A binder for this site on the DUF5753 domain-containing protein from Actinomadura must cover exposed methionine, alanine and aromatic side chains while accommodating the serines, aspartates and lysine among them. All structures and binding effects described here are computed, not measured.

Target sequence: MSAATKTATAKTCPAWCAGDHADSADYRHHQGRGITPTFGLYASISWSEPLTATARAMDAGPKVFFKVGDGSLSLTAQQATDLAEVMEELERDDAAGLLRDMVARIERAS

Starting nanobody: QVQLVETGGGLVQAGGSLRLSCAASGSGFIIERAGWFRQAPGKEREFVATIDIGSGKTYYADSVKGRFTISRDNGKNMVYLQMHSLKPEDTAIYYCAAIIFDYDKGPFHEIYWGQGTQVTVSS

A model of the two together, with the target as the first chain:
């Protein structure tokens, strides 16, 4: 895939975005690089940037997609923070660190 | 595939109440946000209310604040719009909408719409 021609303002691409957009009529889809710190853990960030008034009214904001084994969750930054706290209580510092890293990336780009 | 089905529309006199329901069915998705929009004849579809499914946080159009309440029942995959103090200006087709995270399409959201339910408020 070749480098995209710059057609959007810099403020519409969050810093965590890998730059590959999949557009639809209502959205510009942003995705960060997926991170797998160890076997059985995965996270990535996504945001479907609304391009229409109806999509803006429904904007869910950036999400953390988080997988542990066969399970997966789509989390707000607050939910990911709350889950990181639970993971720390369970001594799963690998999972907690991954979640907190995703939240930090979302917050830096906001 | 996800399907959204609205029920509860009908004819009501001004000052009356109605409760709209939206049932979400299907598999392979997560619903993250739901909402209600409405469209009166000859007008563009307008925002009414949204709810974040996870947190329960709600948002309303100014024209319905204090009269309409959006809520959810996650155990039943249901979203509701309780309407009070109805006015003739509320006459419209009401549409349920949802932001769906579809596992097969990767990490991107899609917006899905129901077919709508008619609300008619007579003066």
């Amino acid at each position: 895939m070749s480098a995209a021609t710059k057609t959007a303002t810099a403020k519409t691409c969050p810093a965590w975005c890998a730059g590959d957009h999949a557009d639809s009529a209502d959205y510009r889809h942003h995705q960060g690089r997926g991170i797998t710190p160890t076997f059985g853990l995965y996270a990535s960030i996504s945001w479907s940037e609304p391009l229409t008034a109806t999509a803006r009214a429904m904007d869910a904001g950036p999400k953390v997609f988080f997988k542990v084994g066969d399970g997966s969750l789509s989390l707000t930054a607050q939910q990911a923070t709350d889950l990181a706290e639970v993971m720390e209580e369970l001594e799963r510092d690998d999972a907690a660190g991954l979640l907190r890293d995703m939240v930090a990336r979302i917050e830096r780009a906001s | 595939q996800v399907q959204l089905v609205e029920t509860g529309g009908g004819l009501v006199q001004a000052g009356g109440s109605l409760r709209l329901s939206c049932a979400a069915s299907g598999s392979g998705f997560i619903i993250e946000r739901a909402g209600w929009f409405r469209q009166a004849p000859g007008k563009e579809r307008e925002f009414v209310a949204t709810i974040d499914i996870g947190s329960g946080k709600t948002y309303y159009a100014d024209s319905v604040k204090g009269r309409f309440t959006i809520s959810r029942d996650n155990g039943k995959n249901m979203v509701y719009l309780q309407m009070h103090s109805l006015k003739p200006e509320d006459t419209a087709i009401y549409y349920c909408a949802a932001i769906i995270f579809d596992y097969d399409k990767g990490p991107f959201h899609e917006i899905y719409w129901g077919q709508g339910t008619q609300v008619t408020v007579s003066s």

Numbering is sequential along each chain. Initially, binder R33, F37, T50, I99 and I111 surround target M58, CDR3 lies along the target's strands, and binder E32 forms a salt bridge with target K63. Each mutant is built on, and compared with, the incumbent, the best design so far.

With R33K/I99L/Y103E/I111M, binding is expected to increase, and this mutant becomes the incumbent. Binder M111 adds target D26, T54 and A55 to the isoleucine's contacts with Y27 and M58. Binder L99 reaches beyond target M58 to Y27 and A60, and K33 gains target D59, while E103 gives up the tyrosine's packing against target F65. This comparison alone cannot apportion the gain.

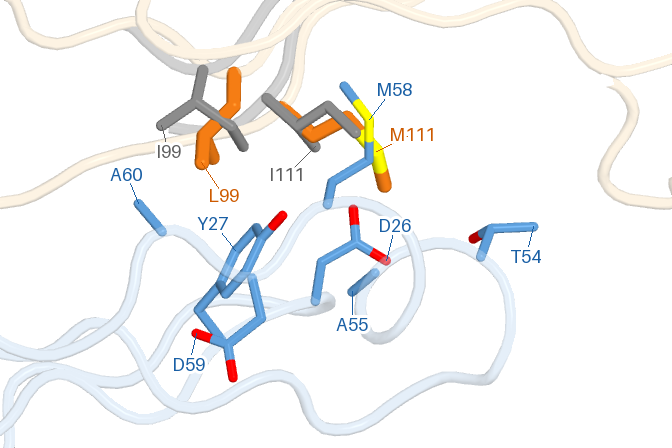
I111M and I99L near target Y27, T54, M58 and A60, with old side chains gray, new ones orange and target residues blue. These views use one predicted model apiece and draw its polar contacts as dashes; the description keeps to bonds found in a majority of the models.

The reversion M111I leaves the nanobody a weaker predicted binder. Isoleucine retains target Y27, T54, A55 and M58 but loses D26. The longer, unbranched methionine probably fits this surface better, and it stays.

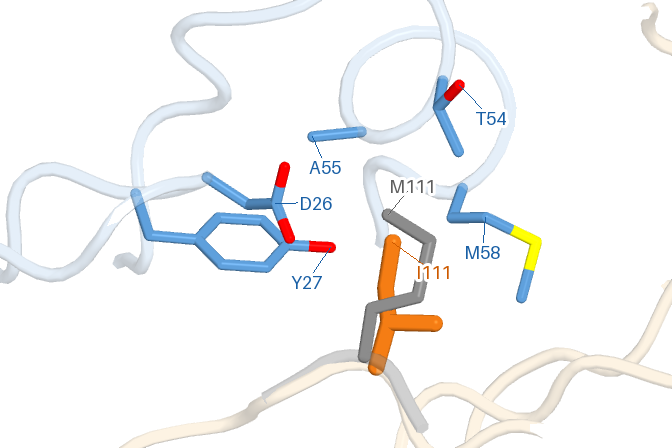
M111I beside target D26, Y27, T54, A55 and M58.

For F108L, the prediction is a setback. Phenylalanine in this CDR3 position spans target H29, Q31 and S46, whereas leucine reaches only H29. A broad, flat ring appears better suited to covering this strand surface.

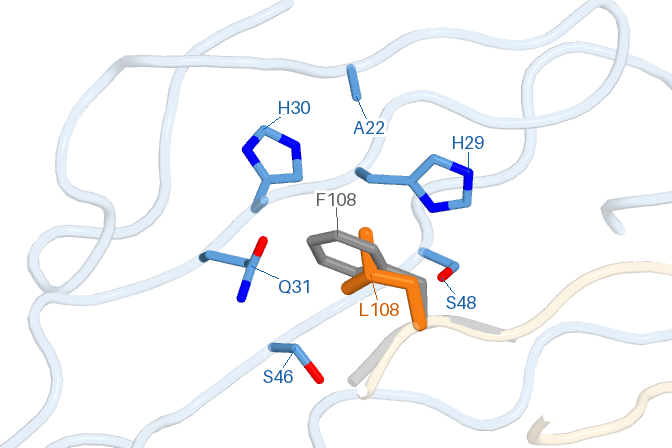
F108L beside target H29, Q31 and S46.

Set against the incumbent, T50V is predicted to bind better and is carried forward. The CDR2 threonine rests against target A57, while valine only grazes A57 and M58. Elsewhere, binder E32 and H109 gain target A60. Replacing a hydroxyl with a methyl may suit the nonpolar surroundings, but the local contacts do not explain the gain.

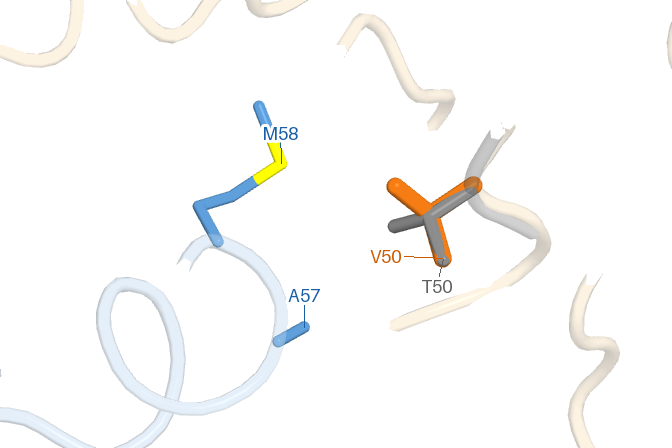
T50V beside target A57 and M58.

Once G35I is introduced, binding is expected to fall sharply. The CDR1 glycine lies at the edge of target M58, and the mutant cannot be placed reliably on the target. There may be no room for a large side chain here.

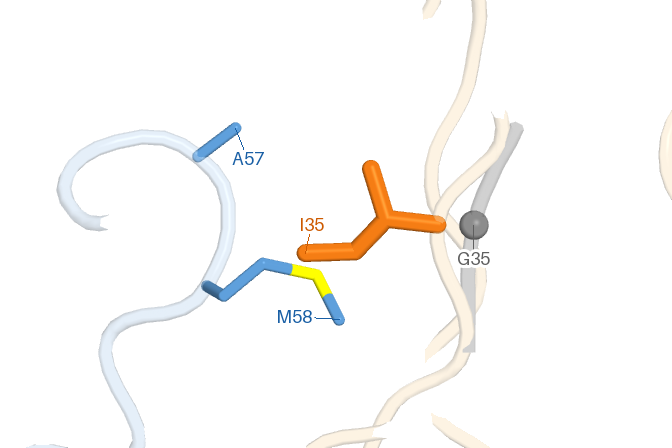
G35I, laid onto the incumbent's pose, near target A57 and M58.

K33I/V50A/E103Q/F108Y leaves a much weaker predicted binder. In the incumbent, K33 contacts target M58 and D59, V50 skirts target A57, E103 hydrogen-bonds to target S72, and F108 covers target H29, Q31 and S46. No dependable complex emerges for the mutant, so the damage cannot be traced to one mutation.

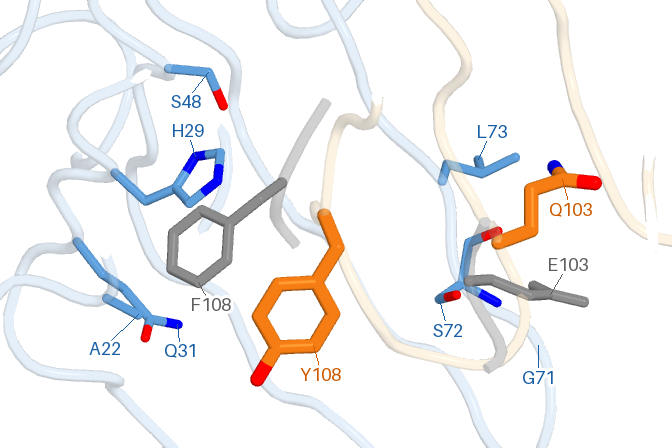
F108Y and E103Q, laid onto the incumbent's pose, near target H29, Q31 and S72.

G35F/V50T/G106S amounts to a large predicted setback. It undoes the favorable valine and replaces glycines lying close to target M58 and F65, and the resulting binding mode is uncertain. Crowding at binder position 35 would agree with G35I, although it is not isolated here.

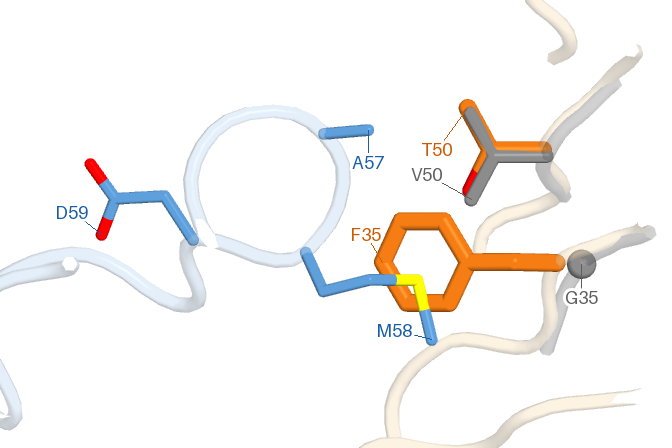
G35F and V50T, laid onto the incumbent's pose, near target A57, M58 and D59.

Compared with the incumbent, L99H has far worse computed binding. The CDR3 leucine sits against target Y27, M58 and A60. Histidine keeps the first two and hydrogen-bonds to Y27 and the M58 backbone, but loses A60. These bonds probably fail to repay the cost of removing a polar ring from water.

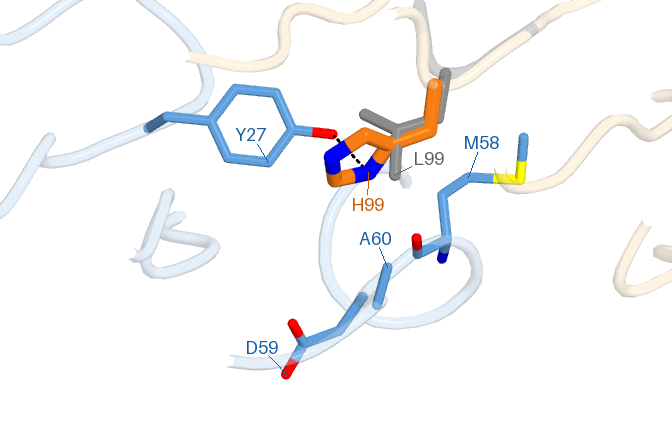
L99H among target Y27, M58, D59 and A60.

With E32A/K33L/F101M, binding is expected to decrease greatly. The mutations remove the acid paired with target K63, the lysine beside target D59 and the ring against target F65 and S74. Without a trustworthy model of the complex, their separate effects are unknown.

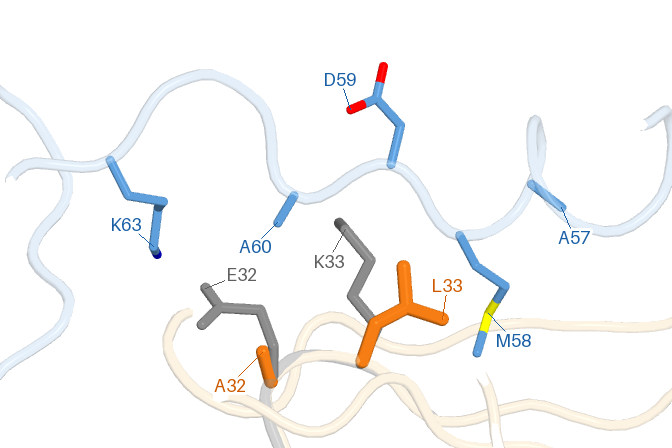
K33L and E32A, laid onto the incumbent's pose, near target M58, D59 and K63.

E32D/S55D/D102E makes the nanobody a stronger predicted binder, and all three mutations are kept. The shorter D32 in CDR1 preserves both the salt bridge to target K63 and the contact with A60. Binder positions 55 and 102 make no lasting contact before or after, and E103 loses a hydrogen bond to target S72. The contacts leave this gain unexplained.

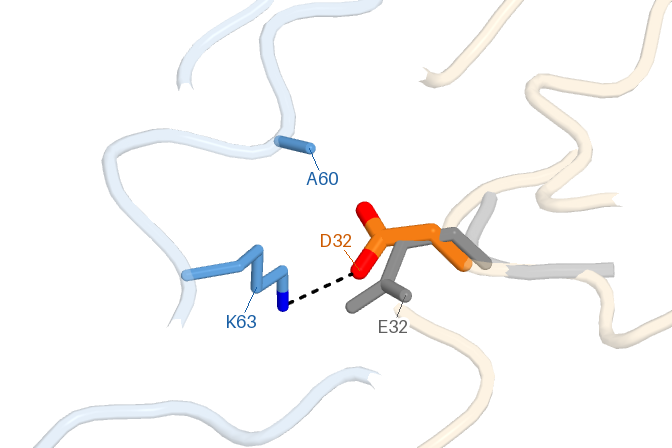
E32D beside target A60 and K63.

For L99I/F101V/E103M, the prediction is a roughly neutral change, and the incumbent stands. Binder I99 loses target D59, and V101 gives up target F65 and only brushes S74. Meanwhile M103 settles against target F65, S72 and L73, which may compensate for the missing ring.

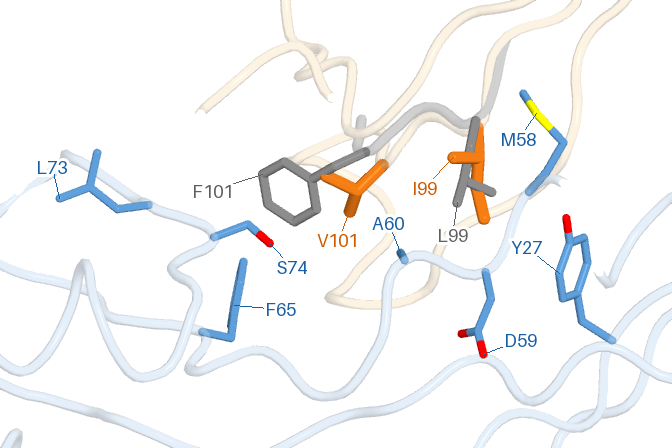
L99I and F101V near target Y27, M58, F65 and S74.

Against the incumbent, L99R is predicted to bind worse. Arginine hydrogen-bonds to target Y27, but of the leucine's packing partners it keeps only M58, and it brings a positive charge near target K63. As with histidine, a polar bond seems a poor exchange for nonpolar fit.

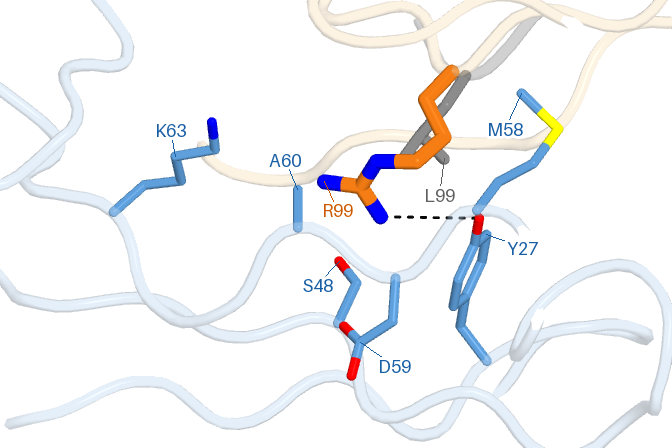
L99R near target Y27, M58 and K63.

Once K33E reverses a CDR1 charge, binding is expected to drop steeply. Glutamate still touches target M58 and finds a salt bridge with K6, but loses D59. Binder H109 and M111 also lose target A60 and D26, respectively. An acid is plausibly unwelcome near target D59.

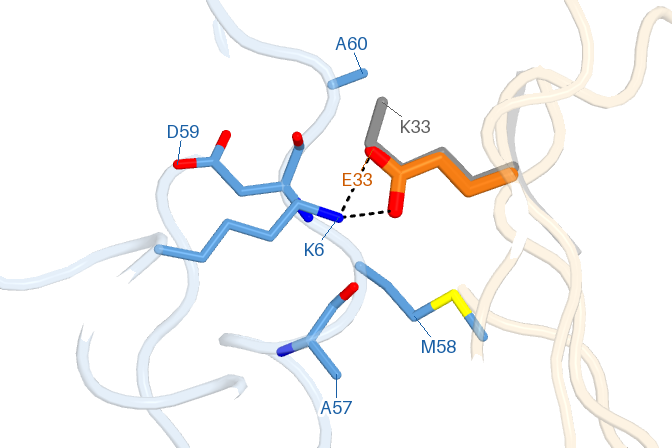
K33E near target K6, M58 and D59.

G35H/F101E/P107I/F108L leaves a far weaker predicted binder, in a shifted pose. Binder H35 and E101 hydrogen-bond to target Y27 and S74, respectively. However, position 107 loses its backbone hydrogen bond to target S46, positions 101 and 107 both release target F65, and L108 merely skims target Q31. Disrupted CDR3 packing probably contributes, as may bulk at position 35.

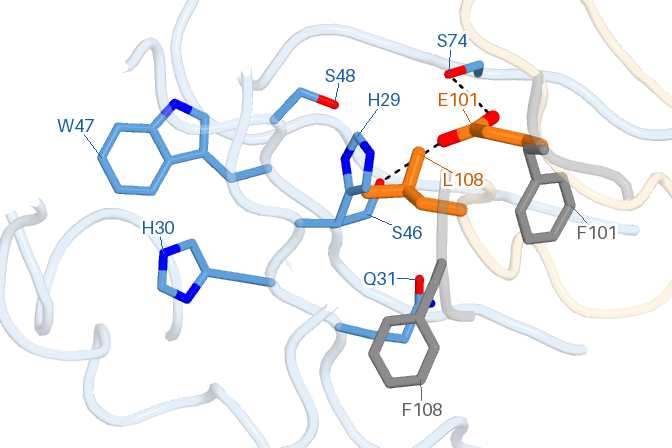
F108L and F101E near target H29, Q31, S46 and S74, with the incumbent laid onto the new pose.

D32F/E103R/P107R/F108H is a major computed setback. Binder F32 lies against target K63 and S74 but cannot form the salt bridge, H108 retains only target H29, and R103 remains marginal at target S72. Binder R107 keeps the backbone bond to target S46 and adds a hydrogen bond to Y42, apparently too little to offset the losses.

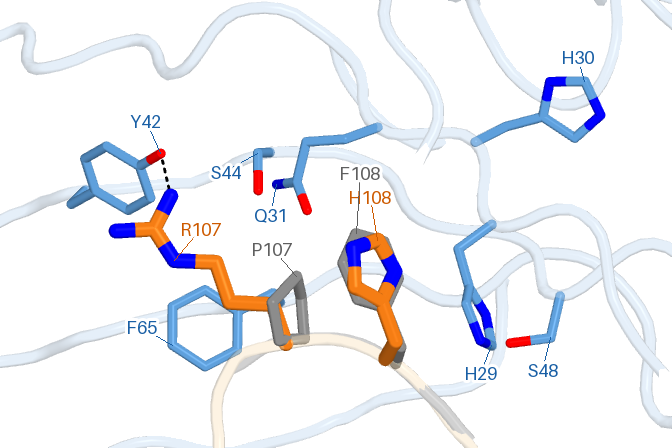
P107R and F108H near target H29, Q31, Y42 and F65.

Relative to the incumbent, K33N/E103Q/H109E/E110M has far worse modelled binding. Binder E109 gains a salt bridge to target K63, N33 bonds to the target backbone at M58 and D59, and Q103 bonds to target S72. Yet M110 forfeits the glutamate's hydrogen bonds to target S24 and H29, and binder L99 separates from target Y27 and M58. These losses may outweigh the new polar contacts.

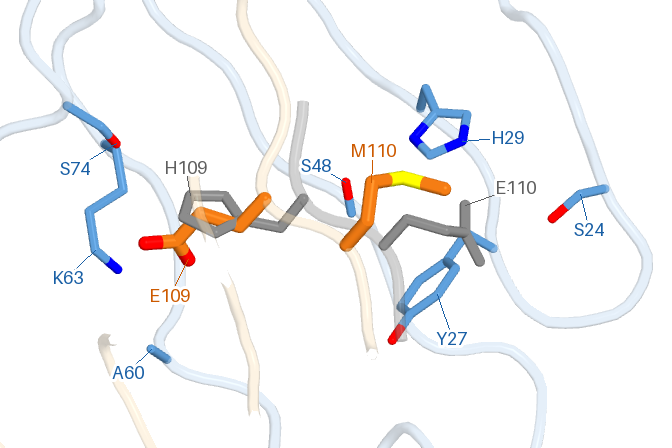
H109E and E110M near target S24, H29, S48 and K63.

With D32N/F101G/E103Q/F108L, binding is expected to decline sharply. Neutral N32 touches target K63 without a salt bridge, G101 abandons target F65 and S74, and L108 keeps only target H29. Binder Q103 gains a backbone hydrogen bond to target S72, which seems small recompense for a charge pair and two rings.

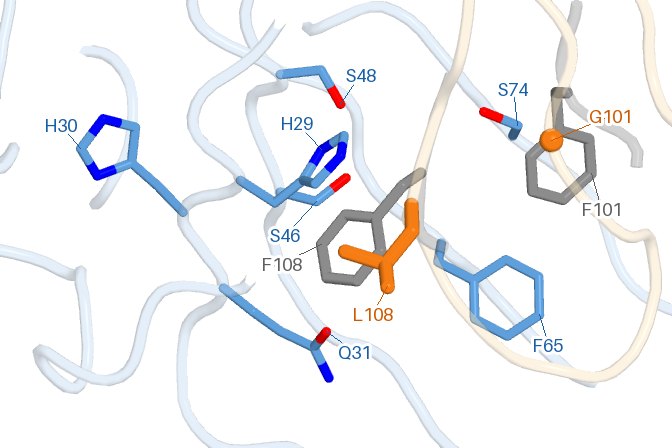
F108L and F101G near target H29, Q31, F65 and S74.

G35K/G106E/F108Y/M111D leaves a much weaker predicted binder that docks differently. Binder D111 holds none of the methionine's contacts, E106 approaches the like-charged target D20, Y108 retains only target H29, and K35 scarcely reaches target D26 and Y27. Placing charges around target M58 may disfavor the original pose, though no single mutation can be blamed.

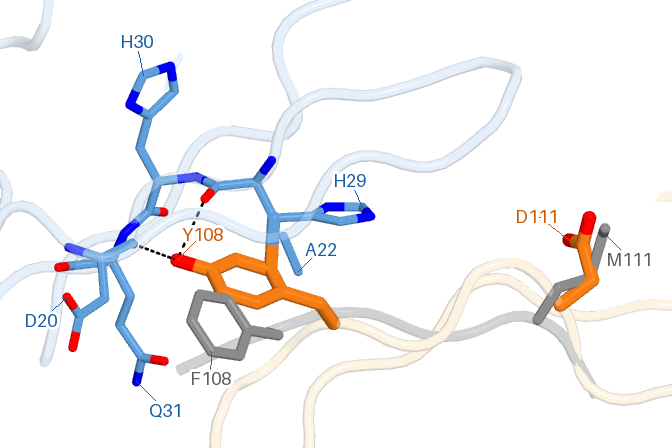
F108Y and M111D near target D20, H29 and Q31, with the incumbent laid onto the new pose.

The best design overall is E32D/R33K/T50V/S55D/I99L/D102E/Y103E/I111M. It is predicted to bind far better than the starting nanobody, through a confidently modelled interface.

Final sequence: QVQLVETGGGLVQAGGSLRLSCAASGSGFIIDKAGWFRQAPGKEREFVAVIDIGDGKTYYADSVKGRFTISRDNGKNMVYLQMHSLKPEDTAIYYCAALIFEEDKGPFHEMYWGQGTQVTVSS

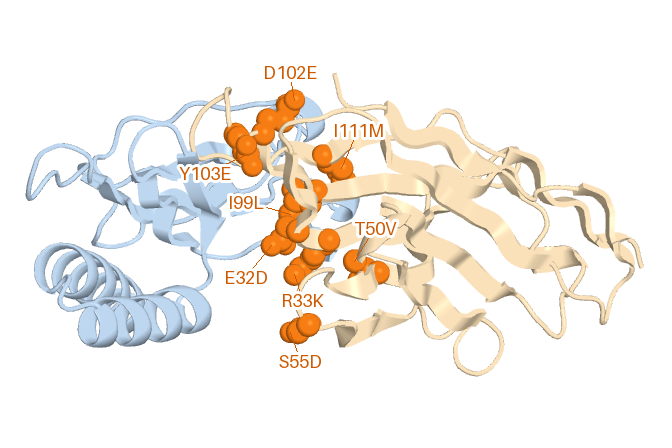
The final complex, with the target pale blue, the binder pale orange and side chains that differ from the start as orange spheres.

The predictions favor a nonpolar enclosure for target Y27, M58 and the adjoining helix. Binder L99 and the long, flexible M111 provide it, supported by framework F37, F47 and W113, with valine preferred over threonine at position 50. In CDR1, they favor an acid at position 32 facing target K63, and lysine over glutamate at 33 beside target D59. Along the strands, the favored design places F108 over target H29, Q31 and S46, makes backbone hydrogen bonds from P107 and H109 to target S46 and S48, and bonds E110 to target S24 and H29. Target F65 appears to need nonpolar cover, from binder F101 or perhaps methionine at 103.

The predictions argue against bulk at binder position 35, polar or charged residues at 99, and trading the ring at 108 for leucine. At this site, new hydrogen bonds and salt bridges are not expected to help when they displace established packing.